# Side-chain edits in a minibinder against a DUF302 protein

The target is a DUF302 domain-containing protein from Bacteroidota.

Target sequence: MKAKGVTIRKSKYAVKETIDRLQSFIEQHGATTYARINQQEEVNNTGGHLLPLEFILFGNPAAGGPIMKNNPLVALELPLKVIAWEDYNQKVWLAYNEGNYIEERYALPHQQGSPLYLDHVIDMILND

Starting binder: SSKVERLLRKAIRKIKKILDKVPPRYKKAARHLFRSVVKLLKNLVAKAKGDLKKVRRIAKKQGRIFKQDLKPAKAEVREEAAENGGDPDDDDDD

Backbone model:
């Protein structure tokens, strides 16, 4: 599965634990979790069926504020979001929008330490 | 109630018959889907609190979902095999 501007990573953890690890990490490092949605549960409650899938919305306004000041359209991408899901082969995946994709789409200048780049955070929670 | 339990067991058996006919190549993925659908079926039946009309509707819908979801499950098995150097065309019984 591929999508333009999306990074997909393999997780050795179950979906819930993958997002638990991410949530704990970002909260320990000063971010706020704004929403966490169990999409499987939401779909299953309608009588539909979905394998495990979770969504998390999080950010740090002190870091995101200057970015949105440059271009308020980037608020379509902020706060940041990550999904994790289980496929039919029982493999677990994690996905997020690439920082360079967001910068290019919204004509943002690249900055060292930009909060738009999740790769290091995801490395930390997946590679313990 | 015993009527609810009989309907639930019947629904599971019908889905199991479909699973039993799945070719060996796809059986692992289909069994995973089966367990997931059966878990949902049991949860929804419990929430119906003995309403037999709801139980029958739930059973019918979950049977359709299992059949429908076999297609993407099989496709994912073929995609994984292709990524690992296998032949994605080995089985045309979609």
């Amino acid at each position: 599965m591929k999508a333009k501007g999306v990074t997909i990573r393999k997780s050795k953890y179950a979906v819930k634990e993958t997002i638990d690890r991410l949530q704990s990490f970002i909260e320990q490092h000063g971010a706020t979790t704004y929403a966490r949605i169990n999409q499987q549960e939401e779909v299953n409650n309608t009588g539909g069926h979905l394998l495990p899938l979770e969504f998390i919305l999080f950010g740090n306004p002190a870091a995101g504020g200057p970015i949105m000041k440059n271009n308020p359209l980037v608020a379509l991408e902020l706060p940041l979001k990550v999904i994790a899901w289980e496929d039919y082969n029982q493999k677990v995946w994690l996905a997020y929008n690439e920082g360079n994709y967001i910068e290019e789409r919204y004509a943002l200048p690249h900055q060292q330490g930009s909060p738009l780049y999740l790769d290091h955070v995801i490395d930390m929670i997946l590679n313990d | 109630s015993s009527k609810v339990e009989r309907l639930l067991r019947k629904a599971i058996r019908k889905i199991k018959k479909i699973l039993d006919k799945v070719p060996p190549r796809y059986k692992k993925a289909a069994r995973h889907l089966f367990r997931s659908v059966v878990k949902l079926l049991k949860n929804l039946v419990a929430k119906a609190k003995g309403d037999l009309k709801k139980v029958r509707r739930i059973a019918k819908k979950q049977g359709r979902i299992f059949k429908q979801d076999l297609k993407p499950a099989k496709a994912e098995v073929r995609e994984e095999a292709a990524e690992n150097g296998g032949d994605p065309d080995d089985d045309d019984d979609d």

All structures and binding effects described here are computed, not measured.

## Helix 2 and the target's His49 loop

The first candidate is Ser36→Tyr + Leu40→Ala, in binder helix 2. Ser36 hydrogen-bonds to target His49, and Leu40 rests against target Asn44 and His49. Predicted binding shows a loss relative to the starting design. The model cannot place this binder reliably; tyrosine may crowd the site, or alanine may leave a gap.

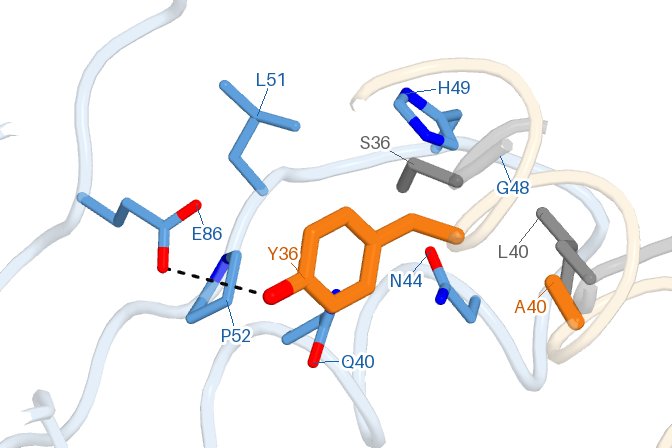
Ser36→Tyr + Leu40→Ala near target Asn44, His49 and Leu51, with old side chains gray, new ones orange and target residues blue. Throughout, dashed lines are the polar contacts of just the one model drawn; some don't hold up in repeat predictions, and the text doesn't count them.

Val37→Ala + Leu40→Glu replaces two nonpolar contacts with target His49. The pair pushes predicted binding downward, and the binder's position becomes uncertain. Alanine plausibly covers less of the histidine ring, while glutamate's charge may be costly to bury.

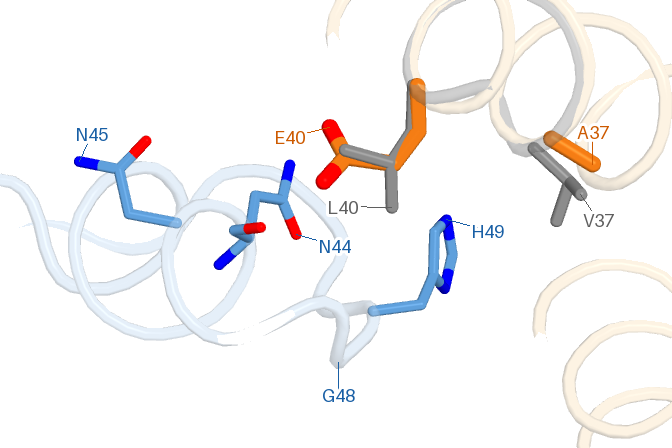
Val37→Ala + Leu40→Glu laid onto the earlier pose, beside target Asn44 and His49.

## Target Tyr88 and the Asn44–Gly47 segment

Ala29→Val + Lys47→Ser edits two distant sites on helix 2: Ala29 lies against target Tyr88, and Lys47 hydrogen-bonds to target Asn45. Predicted recognition is poorer than in the starting design. No dependable placement emerges, but valine may be too bulky, or serine too short to reach its partner.

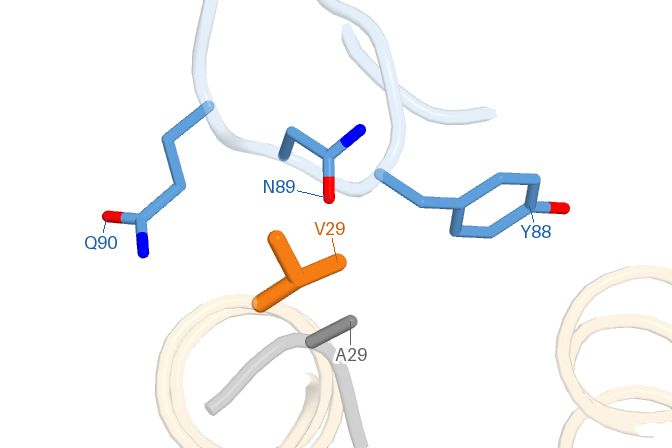
Ala29→Val laid onto the earlier pose, beside target Tyr88, Asn89 and Gln90.

In Leu44→Phe + Ala73→Gly, the original leucine grazes target Asn44 and Gly47, and the alanine, in helix 3, contacts target Tyr88. With these edits, the binder is predicted to underperform the starting design. Its docking is unresolved. Glycine removes a methyl group and tends to loosen helices, although the phenylalanine could also be responsible.

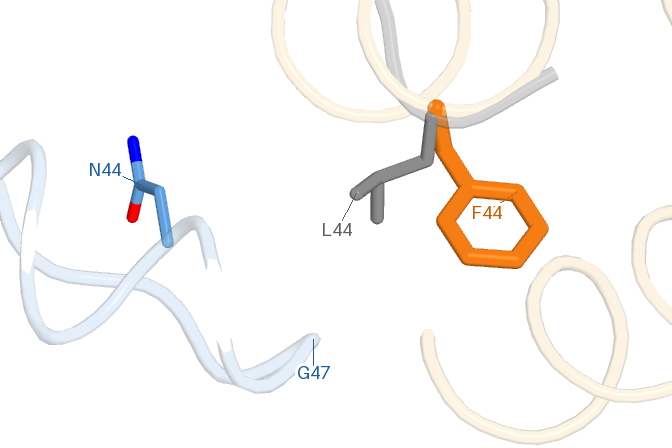
Leu44→Phe laid onto the earlier pose, beside target Asn44 and Gly47.

Ala29→Phe + Ala73→Leu enlarges both alanines that touch target Tyr88. The computed call is a loss, with no settled binding geometry. Together with the two preceding candidates, this suggests a close fit around the tyrosine that suits alanine's size.

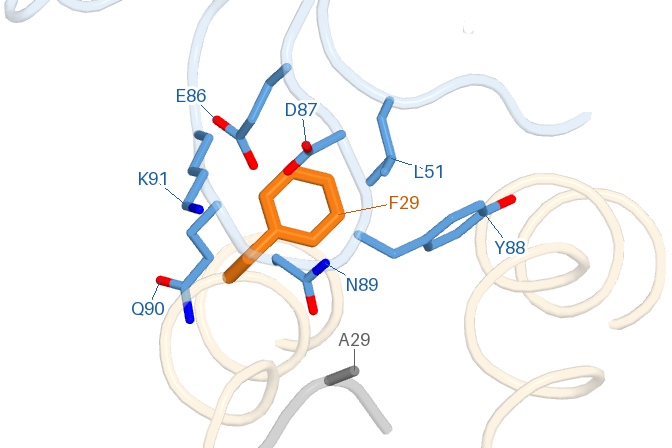
Ala29→Phe laid onto the earlier pose, beside target Glu86, Tyr88 and Gln90.

Arg35→His + Leu44→Arg alters peripheral residues, Arg35 only brushing target Gln90 and Leu44 skimming target Asn44 and Gly47. The pair is predicted to be roughly neutral for binding and is not retained. His35 makes no lasting contact. Arg44 hydrogen-bonds to the backbone of target Asn44, Gly47 and Gly48, and binder Lys61 to that of Gly47. However, binder Lys47 and Gln62 lose their bonds to target Asn45 and Gly47, so gains and losses may cancel.

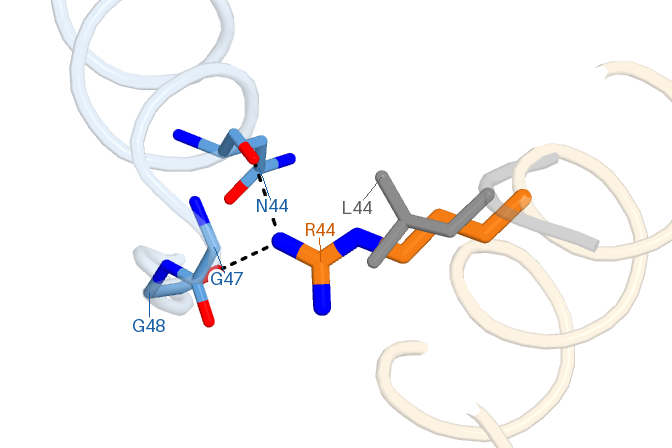
Leu44→Arg beside target Asn44, Gly47 and Gly48.

## Around target Gly48 and His49

Ser36→Met + Asp69→Asn changes both binder residues that hydrogen-bond to target His49, one from each of helices 2 and 3. Predicted binding again falls below that of the starting design, and the modelled complex is unreliable. Methionine lacks serine's hydroxyl and asparagine lacks aspartate's charge; either could weaken the hold on the histidine.

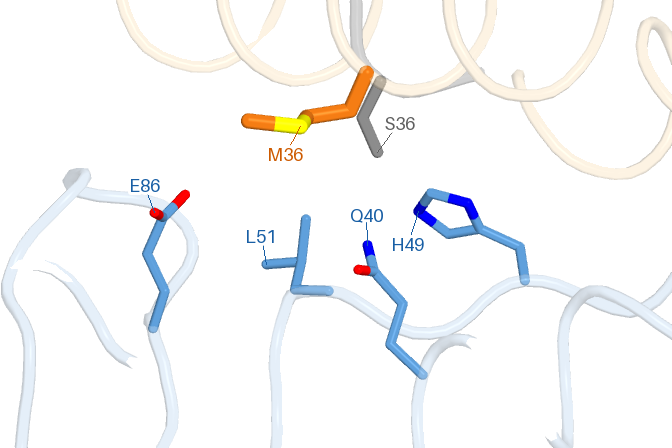
Ser36→Met beside target Gln40, His49 and Leu51.

Leu40→Asn + Asn43→Lys replaces the leucine against target Asn44 and His49 and a helix 2 residue with no persistent contact. This pushes predicted binding upward, and both edits enter the best design so far. Asn40 hydrogen-bonds to target Asn44 and the Gly48 backbone, while Lys43 stays unengaged. A neutral amide seems to suit this polar patch better than leucine, alanine or glutamate, though it is not tested alone. The gain comes despite binder Asp69 and Glu79 losing hydrogen bonds to target His49 and Met1.

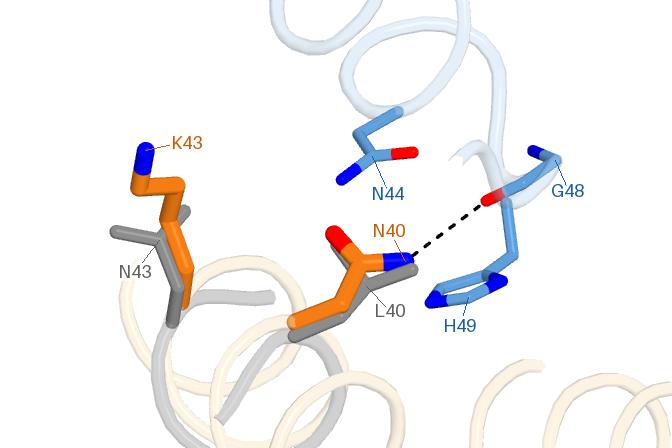
Leu40→Asn + Asn43→Lys near target Asn44, Gly48 and His49.

Ala29→Trp + Ile65→Gln edits the alanine beside target Tyr88 and the helix 3 isoleucine covering target Gly48 and His49. Predicted recognition is far poorer than in the best design so far. No credible arrangement is found. Tryptophan probably exceeds the room at position 29, and glutamine gives up a nonpolar contact.

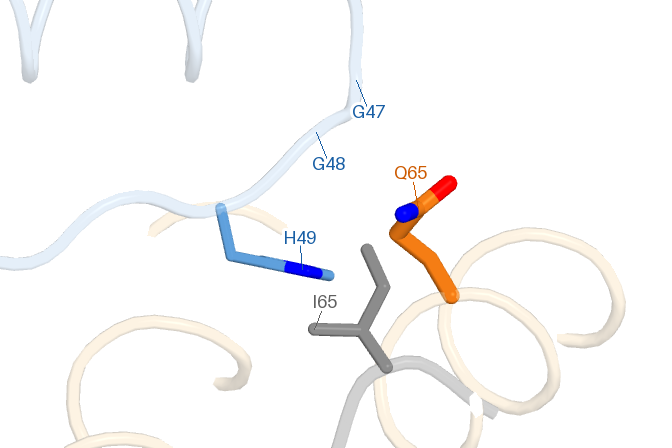
Ile65→Gln beside target Gly47, Gly48 and His49.

## Target Glu86 and the neighbouring loops

In His32→Asp + Leu33→Lys, the histidine hydrogen-bonds to target Glu86 and lies against Gln90, while the leucine lightly contacts target His49 and Tyr88. The edited binder is predicted to underperform the best design so far by a wide margin. Its placement is uncertain, but aspartate would face a like charge, and lysine would bring a charge near two rings.

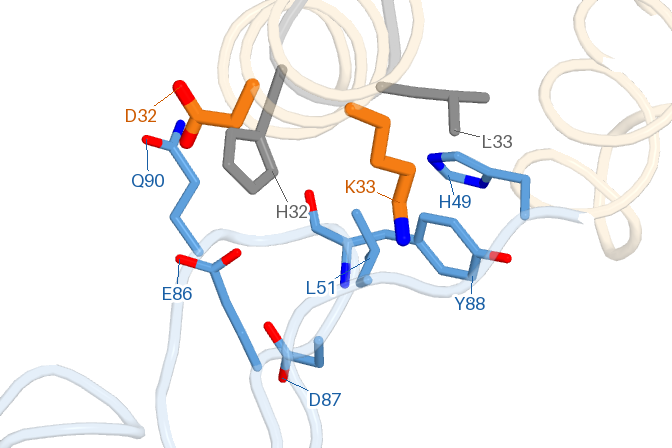
His32→Asp + Leu33→Lys laid onto the earlier pose, near target His49, Glu86 and Tyr88.

His32→Gln + Asp69→Ile replaces the same partner of target Glu86, along with an aspartate now only marginally touching target His49 and Tyr88. The computed call is a large loss, again without a trustworthy complex. Glutamine may not reproduce the histidine ring's fit, and isoleucine's side chain cannot hydrogen-bond.

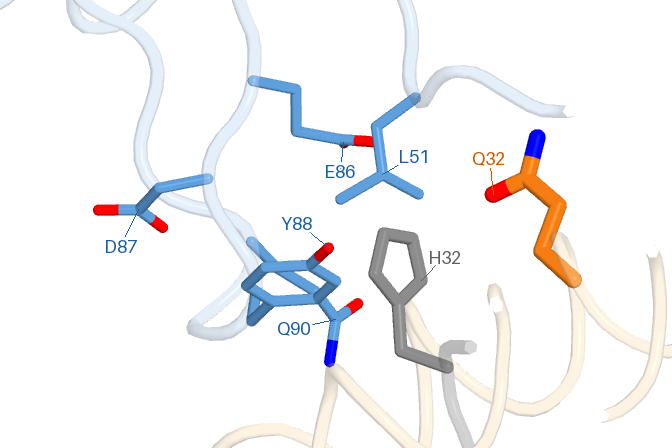
His32→Gln laid onto the earlier pose, beside target Glu86, Tyr88 and Gln90.

Val37→Ile + Pro72→Leu edits a helix 2 contact with target His49 and a helix 3 contact with target Tyr88. The pair is predicted to benefit binding and joins the best design so far. Both new residues keep the same partners, and binder Asp69 regains its hydrogen bond to target His49. Larger nonpolar side chains may fit the rings more snugly, and removing proline may steady helix 3.

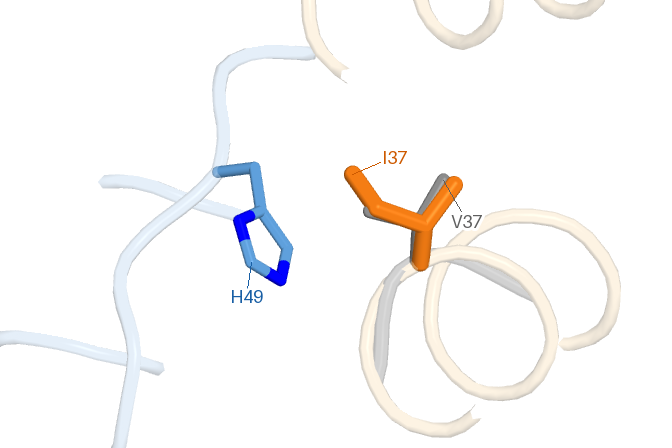
Val37→Ile beside target His49.

Ser36→Asn + Lys47→Leu replaces the residues hydrogen-bonded to target His49 and Asn45, respectively. Predicted binding shows a loss relative to the best design so far. Asn36 instead bonds to target Gln40 and touches Leu51; Leu47 has no stable partner, although binder Lys43 takes over the bond to target Asn45. The missing bond to His49 is therefore the likelier cost.

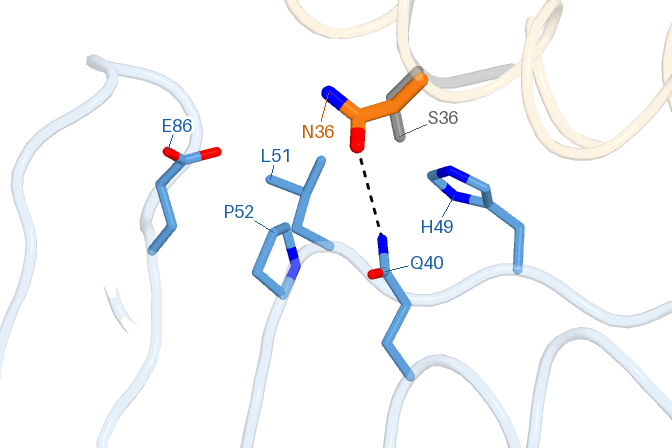
Ser36→Asn beside target Gln40, His49 and Leu51.

## Between the target's His49 and Tyr88 loops

Asp69→Gln + Glu76→Ser edits helix 3. Asp69 hydrogen-bonds to target His49, while Glu76 contacts target Tyr88, bonds to its backbone and sits close to the like-charged Asp87. The pair moves predicted binding upward and is carried into the best design so far. Gln69 bonds to both the side chain and backbone of target His49 and also touches Tyr88. Ser76 stays against target Tyr88 and bonds to Asn89 through side chain and backbone. Glutamine's reach and relief of charge repulsion may both contribute.

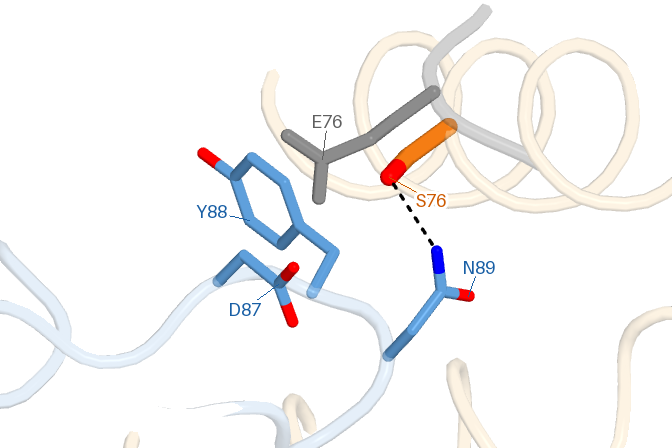
Glu76→Ser beside target Asp87, Tyr88 and Asn89.

Leu33→Val + Glu79→Asp shortens two residues with faint contacts, Leu33 to target His49 and Tyr88, and Glu79 to target Met1. Predicted recognition is far poorer than in the best design so far. Val33 lies against target Tyr88, and Asp79 is disengaged. Binder Gln69 trades its bond to the target His49 backbone for one to Tyr88, and binder Asn40 loses contact with His49. Leu33 may support these neighbours, though the contacts hardly explain so large a drop.

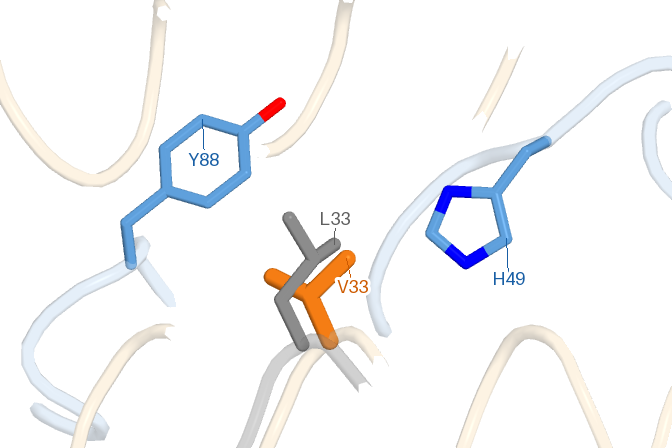
Leu33→Val beside target His49 and Tyr88.

Ile65→Val + Gln69→Ala trims the isoleucine over target Gly48 and His49 and the glutamine bridging target His49 and Tyr88. This binder is predicted to fall far short of the best design so far. Val65 keeps its partners, but Ala69 scarcely reaches either ring. Binder Asn40 also loses its hold on target Gly48 and His49. New contacts from binder Leu33 and Asn40 apparently cannot offset these losses.

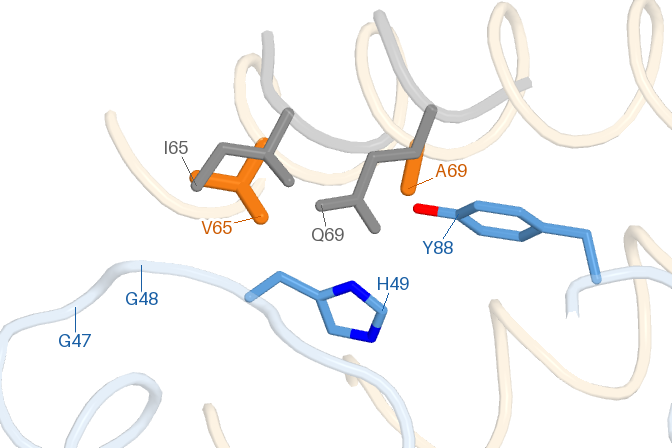
Ile65→Val + Gln69→Ala near target Gly48, His49 and Tyr88.

Gln69→Asp + Ser76→Tyr replaces that bridging glutamine and the serine bonded to target Asn89. The computed call is a loss against the best design so far. Tyr76 bonds to target Asp87 and lies along Asp87, Tyr88 and Asn89, yet Asp69 makes only slight contact with target His49 and Tyr88. Binder Glu80 gains a bond to target Asn89 but approaches the like-charged Asp87. Aspartate's shorter reach and this repulsion probably outweigh the added contacts.

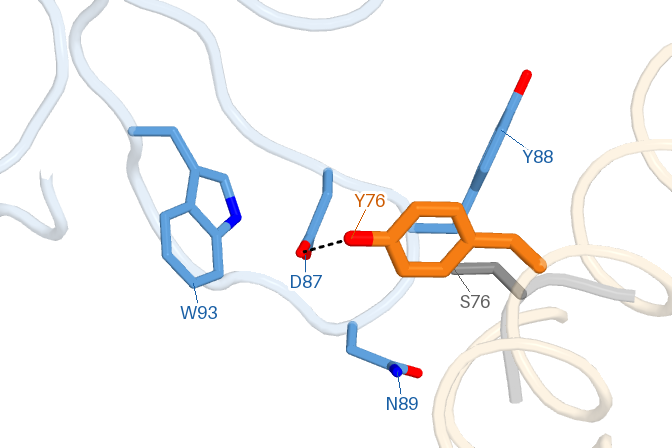
Ser76→Tyr beside target Asp87, Tyr88, Asn89 and Trp93.

## What the predictions favor

The best design overall carries Val37→Ile + Leu40→Asn + Asn43→Lys + Asp69→Gln + Pro72→Leu + Glu76→Ser. It is predicted to bind far better than the starting design, with a confidently modelled interface.

Final binder: SSKVERLLRKAIRKIKKILDKVPPRYKKAARHLFRSIVKNLKKLVAKAKGDLKKVRRIAKKQGRIFKQQLKLAKASVREEAAENGGDPDDDDDD

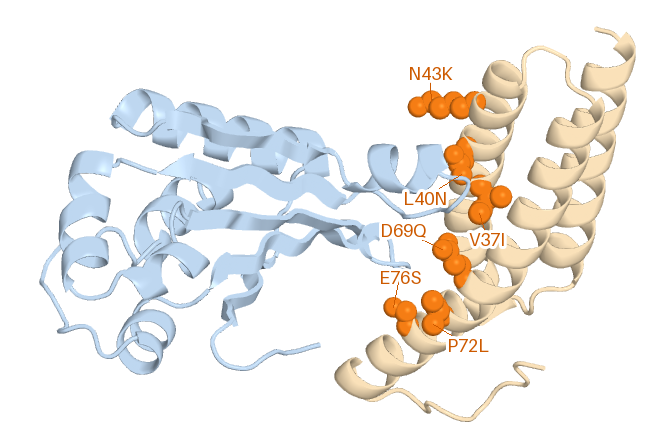
The final complex, with the target pale blue, the binder pale orange and side chains that differ from the start as orange spheres.

Because every candidate pairs two edits, preferences at single positions remain inferences. Around target His49, the predictions favor nonpolar isoleucines at binder positions 37 and 65, combined with neutral hydrogen-bonding residues: a small serine at 36, asparagine at 40 and a glutamine at 69 long enough to bridge to target Tyr88.

Around target Tyr88, they favor alanine at binder positions 29 and 73, leucine at 33 and 72, and serine at 76. Binder His32 pairs with target Glu86. At the edges, binder Lys47 bonds to target Asn45, and the untested Glu80 forms a salt bridge with target Lys91.

The predictions disfavor bulk at binder positions 29, 36 and 73, shorter side chains at 33, 37, 65 and 69, and acidic residues facing target Glu86 or Asp87. Extra contacts tend not to help when they come at the expense of those with target His49.